A phenylalanine in a loop, beside a proline and a tyrosine, is the most distinctive residue of this site on the UPF0102 protein TheveDRAFT_0412 from Thermanaerovibrio. An arginine-rich helix lies nearby. All structures and binding outcomes here are computer predictions, not laboratory measurements.

Target: MAGSGSSRGAMGERMGAEYLSQMGWRVLERNVRYPFGEIDIVAQDGSELVFVEVRLRRSNPFQEAADTVGPRKIRRLEMAARAFAESRGFRGSYRIDLLAIDEGPSGFRFELYRDITGG

Starting binder, an 83-residue minibinder: DEEELAKKIEKLKKEFVRLIPEGAKEVEDDEFEKYLKKMYKEFLKLFVDFADNESLEELKRRVERFVELMEDIVEFILEERQQ

The predicted pose of the binder on its target:
């Protein structure tokens, strides 16, 4: 079940922000919205700005989390990331990551997919 | 210099206005036009803040990136509305 605009979506974003903070990233903003796209979490991993898409889902061994983010969503994320960077005058490097949160019988598993817009 | 930069900003306005009329015909959504105008106004406000801290070349590159972003956003919205 895709958790966007629901209580599961909000829960995923909270869990994701906490997870990234525990990894030592600095969470800057959450739930940044534009008419053409949105960003769940904006964070810094050292000097690099990272835009994080959070997907909270039931564990599914037959589907990888990256398969749940299609080309239109990636394009929306890219535009939103560029808009954010320009609005802040950011000059450094940035990337877009996917944080998968899989809900299983014994709890939650976190997996970070780095640079999902890369070629 | 400042006069050359003002000419580039005016050129951006003309290019932007040209794209909006085409989009409006297909989308019929003045909320879209309002948002694009809002983004433009916000960019201009930030540009004033940057001018005291950046070289002319850095400001020109910011203008170029902003134009490219606006063009990509308009293209995406027009494609989405065709769906």
């Amino acid at each position: 079940m895709a958790g966007s605009g629901s209580s599961r979506g909000a829960m995923g974003e909270r869990m994701g922000a906490e997870y990234l903070s525990q990894m030592g990233w600095r969470v800057l903003e959450r739930n940044v919205r534009y008419p053409f796209g949105e960003i769940d979490i904006v964070a810094q991993d050292g000097s690099e700005l990272v835009f994080v898409e959070v997907r909270l889902r039931r564990s599914n061994p037959f589907q990888e989390a990256a398969d749940t983010v299609g080309p239109r969503k990636i394009r929306r994320l890219e535009m939103a990331a560029r808009a954010f960077a320009e609005s802040r005058g950011f000059r450094g490097s940035y990337r877009i990551d996917l944080l998968a949160i899989d809900e299983g019988p014994s709890g939650f598993r976190f997996e970070l997919y780095r640079d999902i817009t890369g070629g | 210099d400042e006069e050359e930069l003002a000419k580039k900003i005016e050129k951006l306005k003309k290019e932007f206005v040209r794209l909006i009329p085409e989009g409006a015909k297909e989308v019929e959504d003045d909320e879209f036009e309002k948002y694009l105008k809002k983004m433009y106004k916000e960019f201009l406000k930030l540009f004033v803040d940057f001018a005291d801290n950046e070289s002319l070349e850095e400001l020109k590159r910011r203008v170029e990136r902003f134009v490219e972003l606006m063009e990509d956003i308009v293209e995406f919205i027009l494609e989405e509305r065709q769906q």

Each trial edits the current lead, the best binder so far, and is judged against it.

## Trial 1: Position 35

What does tryptophan do in place of Tyr35, which rests on the target's Tyr34, Pro35 and Phe36 from binder helix 2?

Prediction: The variant is superior by the score and becomes the current lead. Tryptophan keeps all three partners, probably covering them more fully, and binder Met39 reaches target Ser87.

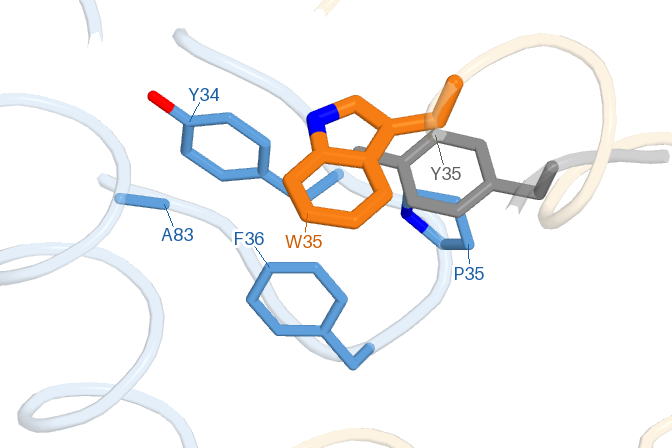
Tryptophan (orange) in place of Tyr35 (gray), with target Tyr34, Pro35 and Phe36 (blue). Here and below, any dashes link polar atoms that lie close in one sampled model; only those that persist from model to model count as bonds in the text.

## Trial 2: Position 76

Phe76, on binder helix 3, lies against target Arg75, Arg76 and Met79. How does tryptophan fare there?

Prediction: This edit is computed to be highly unfavorable. No reliable pose emerges, perhaps because the larger ring cannot fit.

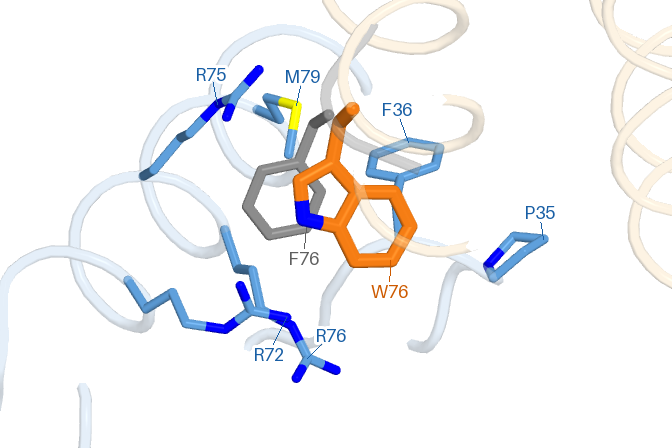
Tryptophan in place of Phe76, with target Arg75, Arg76 and Met79.

## Trial 3: Positions 69 and 79

On helix 3, Leu69 touches target Arg82 and Ala83, and Glu79 forms a salt bridge with target Arg75. What follows from phenylalanine in place of Leu69 and asparagine in place of Glu79?

Prediction: The pair is inferior by the score. Phenylalanine adds contact with target Glu86, but neutral asparagine loses the salt bridge, a plausible cost.

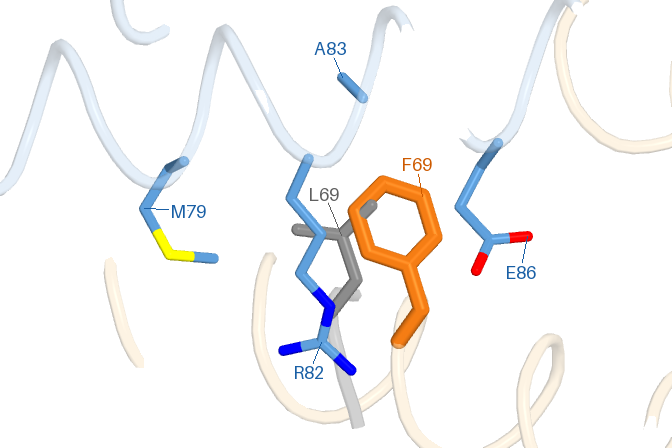
Phenylalanine in place of Leu69, with target Arg82, Ala83 and Glu86.

## Trial 4: Position 72

What about serine in place of Asp72, the helix 3 residue paired with target Arg82?

Prediction: Serine is far inferior by the score. The binder has no dependable placement, suggesting that the charge pair helps anchor it.

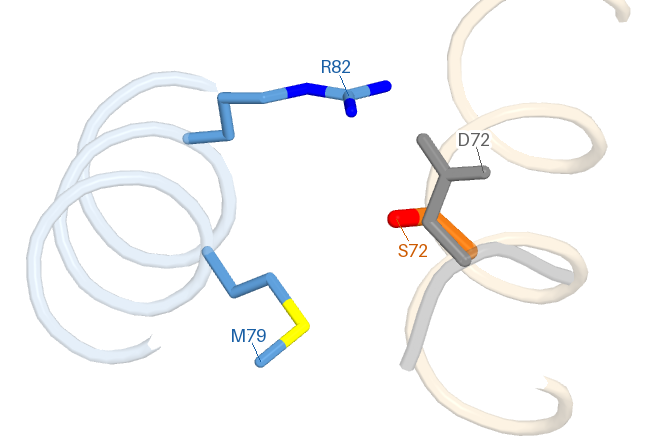
Serine in place of Asp72, with target Met79 and Arg82.

## Trial 5: Positions 73 and 76

Ile73, on helix 3, meets target Phe36 and Met79, while Phe76 covers target Arg75, Arg76 and Met79. How do leucine in place of Ile73 and valine in place of Phe76 compare?

Prediction: Together they are computed to be strongly unfavorable. The pose is uncertain; valine may be too short, though either edit could be responsible.

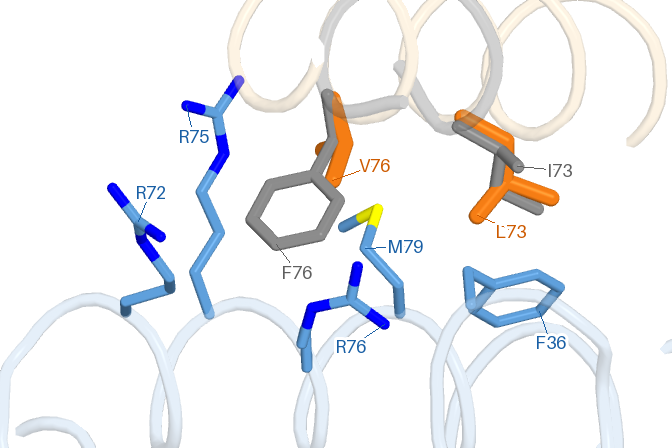
Leucine in place of Ile73 and valine in place of Phe76, with target Phe36, Arg76 and Met79.

## Trial 6: Positions 72 and 73

What happens with tyrosine in place of Asp72, partner of target Arg82, and phenylalanine in place of Ile73, which touches target Phe36 and Met79?

Prediction: The result is much inferior by the score. No convincing complex forms, possibly through lost charge, crowding or both.

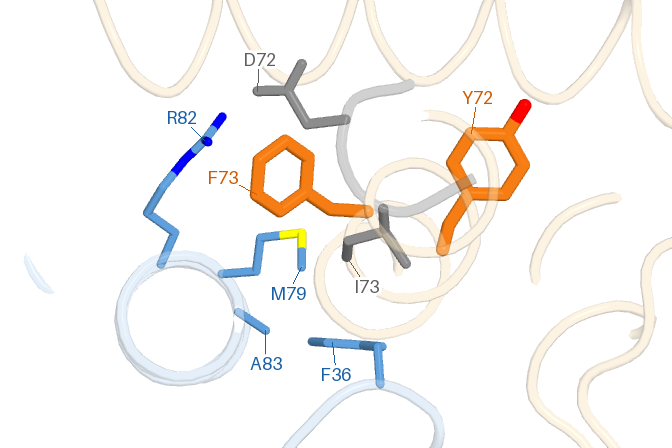
Tyrosine in place of Asp72 and phenylalanine in place of Ile73, overlaid on the earlier pose, with target Phe36, Met79 and Arg82.

## Trial 7: Position 62

Arg62, on helix 3, leans on target Arg91 despite their like charges. What does lysine do there?

Prediction: Lysine is computed to be very unfavorable. The like charges stay close without the packing, and binder Ile73 loses target Met79. Arginine's flat tip may stack where lysine cannot.

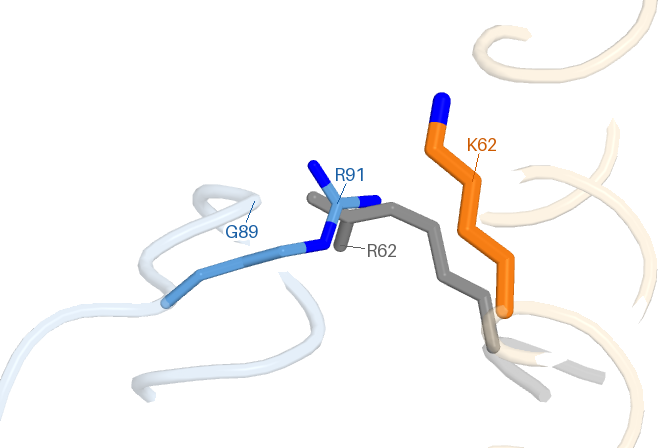
Lysine in place of Arg62, with target Gly89 and Arg91.

## Trial 8: Positions 54, 69 and 80

Glu54, in a binder loop, pairs with target Arg91. On helix 3, Leu69 touches target Arg82 and Ala83, and Glu80 pairs with target Arg72 and Arg76. What comes of glutamine in place of Glu54, glutamate in place of Leu69 and arginine in place of Glu80?

Prediction: By the score, the trio is far inferior. Its docking is unresolved. Removing two acids and facing arginines with another arginine probably contributes.

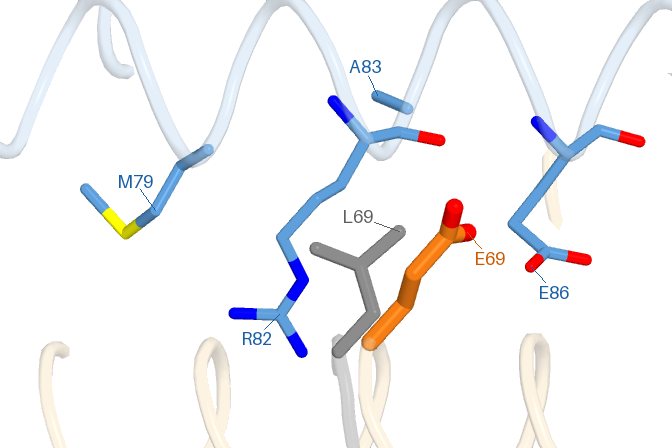
Glutamate in place of Leu69, overlaid on the earlier pose, with target Arg82 and Ala83.

## Trial 9: Positions 70 and 73

On helix 3, Met70 has no lasting target contact, while Ile73 touches target Phe36 and Met79. How do leucine in place of Met70 and valine in place of Ile73 perform?

Prediction: The pair is computed to be favorable and is carried forward. Leu70 stays off the target, and Val73 keeps both partners. Binder Arg62 now engages target Glu86 through a salt bridge and a backbone hydrogen bond, and binder Glu58 packs against target Arg91. The helix may seat better, though neither edit is isolated.

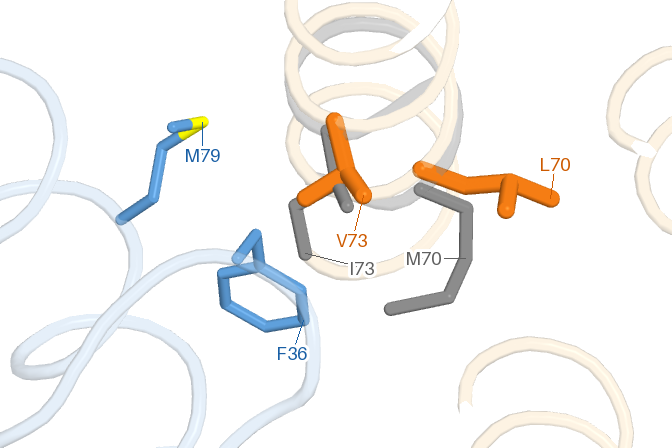
Leucine in place of Met70 and valine in place of Ile73, with target Phe36 and Met79.

## Trial 10: Position 35

How does phenylalanine fare in place of Trp35, which covers target Tyr34, Pro35 and Phe36?

Prediction: It proves greatly inferior by the score. It keeps those partners and adds target Ala83, while binder Glu58 stops packing against target Arg91. The contacts explain little; ring area may matter.

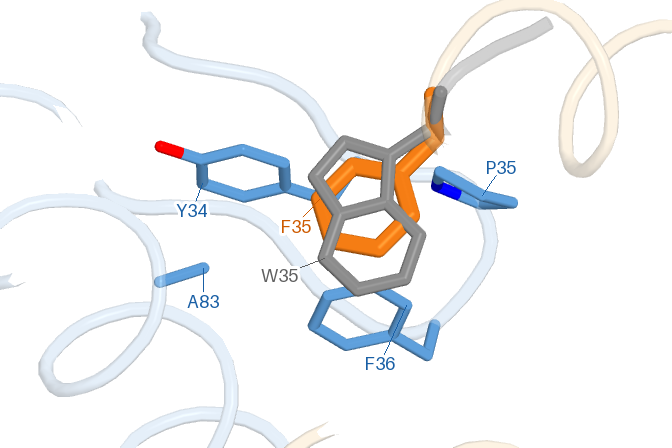
Phenylalanine in place of Trp35, with target Tyr34, Pro35, Phe36 and Ala83.

## Trial 11: Positions 68, 69 and 72

Along helix 3, Glu68 grazes target Arg82, Leu69 touches target Met79, Arg82 and Ala83, and Asp72 pairs with target Arg82. What about aspartate in place of Glu68, methionine in place of Leu69 and proline in place of Asp72?

Prediction: This set is computed to be highly unfavorable. The model finds no trustworthy pose. Proline is a likely culprit, since it removes the charge and tends to break helices.

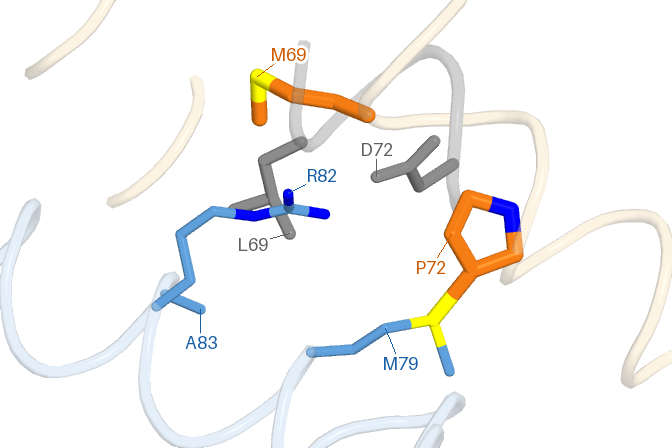
Methionine in place of Leu69 and proline in place of Asp72, with target Met79, Arg82 and Ala83.

## Trial 12: Positions 22 and 76

Glu22, on helix 1, has no regular target contact; Phe76 touches target Arg75, Arg76 and Met79. What do lysine in place of Glu22 and methionine in place of Phe76 bring?

Prediction: The score is about level, and the current lead stays. Lys22 remains off the interface. Met76 keeps all three partners, so an aromatic ring seems unnecessary.

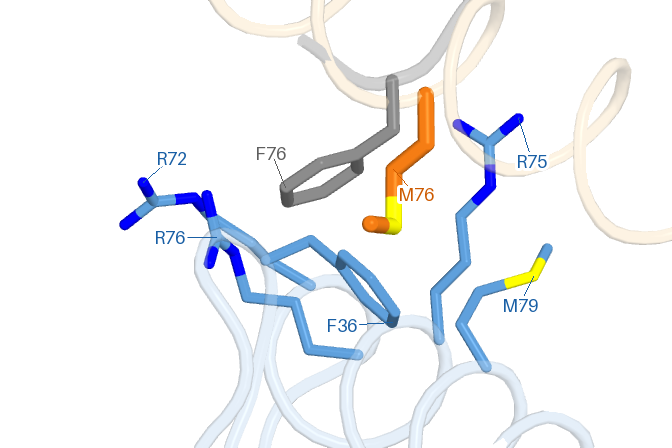
Methionine in place of Phe76, with target Arg75, Arg76 and Met79.

## Trial 13: Positions 58 and 69

Glu58, on helix 3, pairs with target Arg91, and Leu69 rests on target Met79, Arg82 and Ala83. How do leucine in place of Glu58 and tyrosine in place of Leu69 compare?

Prediction: They are far inferior by the score. Placement becomes unreliable, perhaps from the missing salt bridge or tyrosine's bulk.

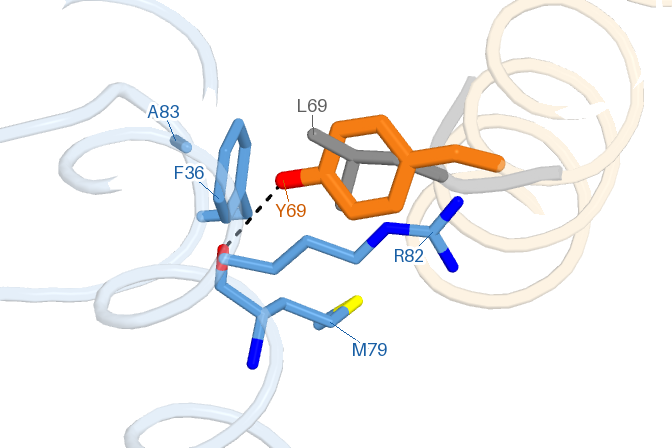
Tyrosine in place of Leu69, with target Met79, Arg82 and Ala83.

## Trial 14: Positions 35, 49 and 73

Trp35 covers target Tyr34, Pro35 and Phe36; Asp49, on helix 2, has no stable partner; Val73 touches target Phe36 and Met79. What follows from phenylalanine in place of Trp35, glutamate in place of Asp49 and isoleucine in place of Val73?

Prediction: The combination is computed to be unfavorable. Phe35 keeps its partners and Glu49 finds none, but Ile73 misses target Met79 and binder Arg62 releases target Glu86. New contacts with target Ser87, Gly89 and Arg91 apparently do not compensate.

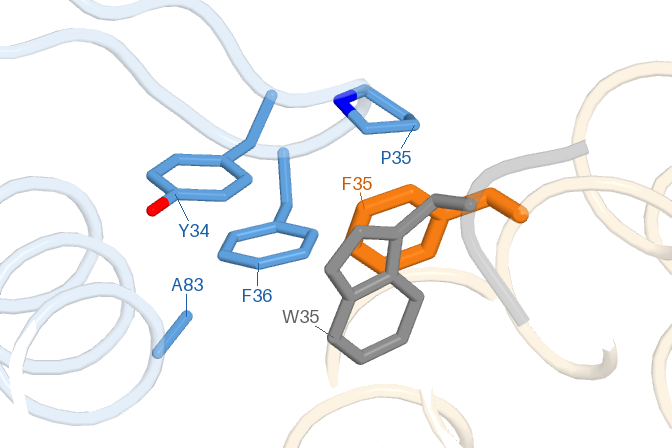
Phenylalanine in place of Trp35, with target Tyr34, Pro35 and Phe36.

## Trial 15: Positions 39 and 69

Met39, on helix 2, touches target Ser87, and Leu69 meets target Met79, Arg82 and Ala83. What about glutamine in place of Met39 and valine in place of Leu69?

Prediction: The variant is much inferior by the score. Gln39 loses its contact, Val69 reaches only target Ala83 and Glu86, and binder Arg62 loses its salt bridge. Thinner hydrophobic packing is a likely cause.

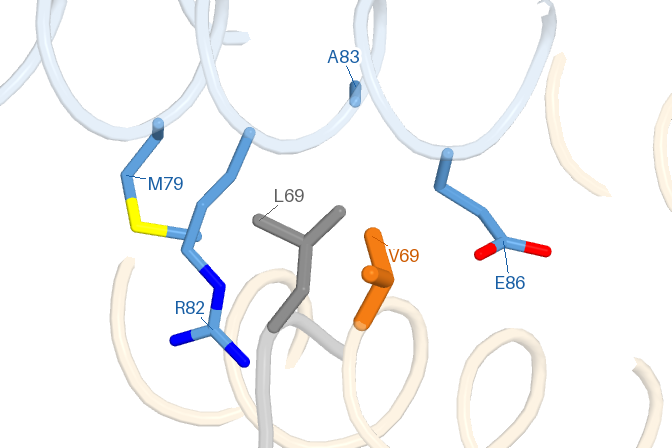
Valine in place of Leu69, with target Met79, Arg82, Ala83 and Glu86.

## Trial 16: Positions 21, 65 and 76

Pro21, on helix 1, has no steady partner. On helix 3, Arg65 pairs with target Glu86, and Phe76 touches target Arg75, Arg76 and Met79. How do glutamate in place of Pro21, lysine in place of Arg65 and methionine in place of Phe76 fare?

Prediction: Superior by the score, this becomes the current lead. Glu21 stays off the target, Lys65 only brushes target Glu86, and Met76 keeps its partners. Binder Phe32, Arg61 and Arg62 gain packing with target Phe36, Arg91 and Gly89, respectively. Removing proline may steady helix 1, but no single edit earns the credit.

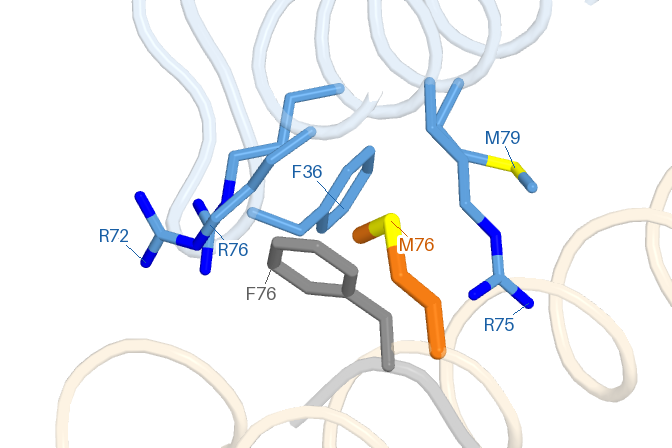
Methionine in place of Phe76, with target Arg75, Arg76 and Met79.

## Trial 17: Position 73

What does tyrosine do in place of Val73, which sits against target Phe36 and Met79?

Prediction: Tyrosine is computed to be strongly unfavorable. It keeps both partners and hydrogen-bonds to the backbone of target Pro35, but binder Phe32, Trp35 and Arg62 lose target Phe36, Tyr34 and Gly89, respectively. Its bulk probably displaces those contacts.

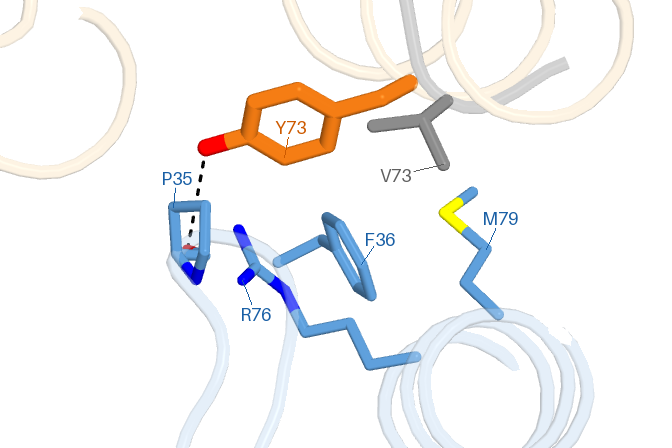
Tyrosine in place of Val73, with target Pro35, Phe36 and Met79.

## What the target wants

The best design comes from trial 16 and carries Glu21, Trp35, Lys65, Leu70, Val73 and Met76. It is far superior to the start by the score, with a confidently predicted interface.

Final binder: DEEELAKKIEKLKKEFVRLIEEGAKEVEDDEFEKWLKKMYKEFLKLFVDFADNESLEELKRRVEKFVELLEDVVEMILEERQQ

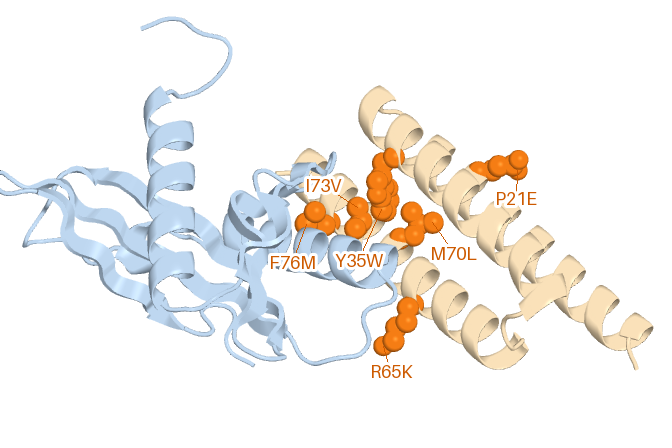
The final complex, with the target pale blue, the binder pale orange and changed side chains as orange spheres.

The predictions favor a closely fitted hydrophobic center. That means tryptophan at binder position 35 over the target's Tyr34, Pro35 and Phe36, and a compact valine at 73 against target Phe36 and Met79. Leucine at 69 and methionine or phenylalanine at 76 cover the target helix.

Around this center, they favor acids facing the target's arginines: Glu58 for Arg91, Asp72 for Arg82, Glu79 for Arg75, and Glu80 for Arg72 and Arg76. Only Asp72 is tested alone. Binder position 62 prefers arginine to lysine and finally hydrogen-bonds to the backbone of target Glu86.

The predictions argue against removing those acids, shrinking Trp35, or placing tyrosine at 73 or tryptophan at 76. Every variant that replaces Leu69 also fares worse, though always alongside other edits.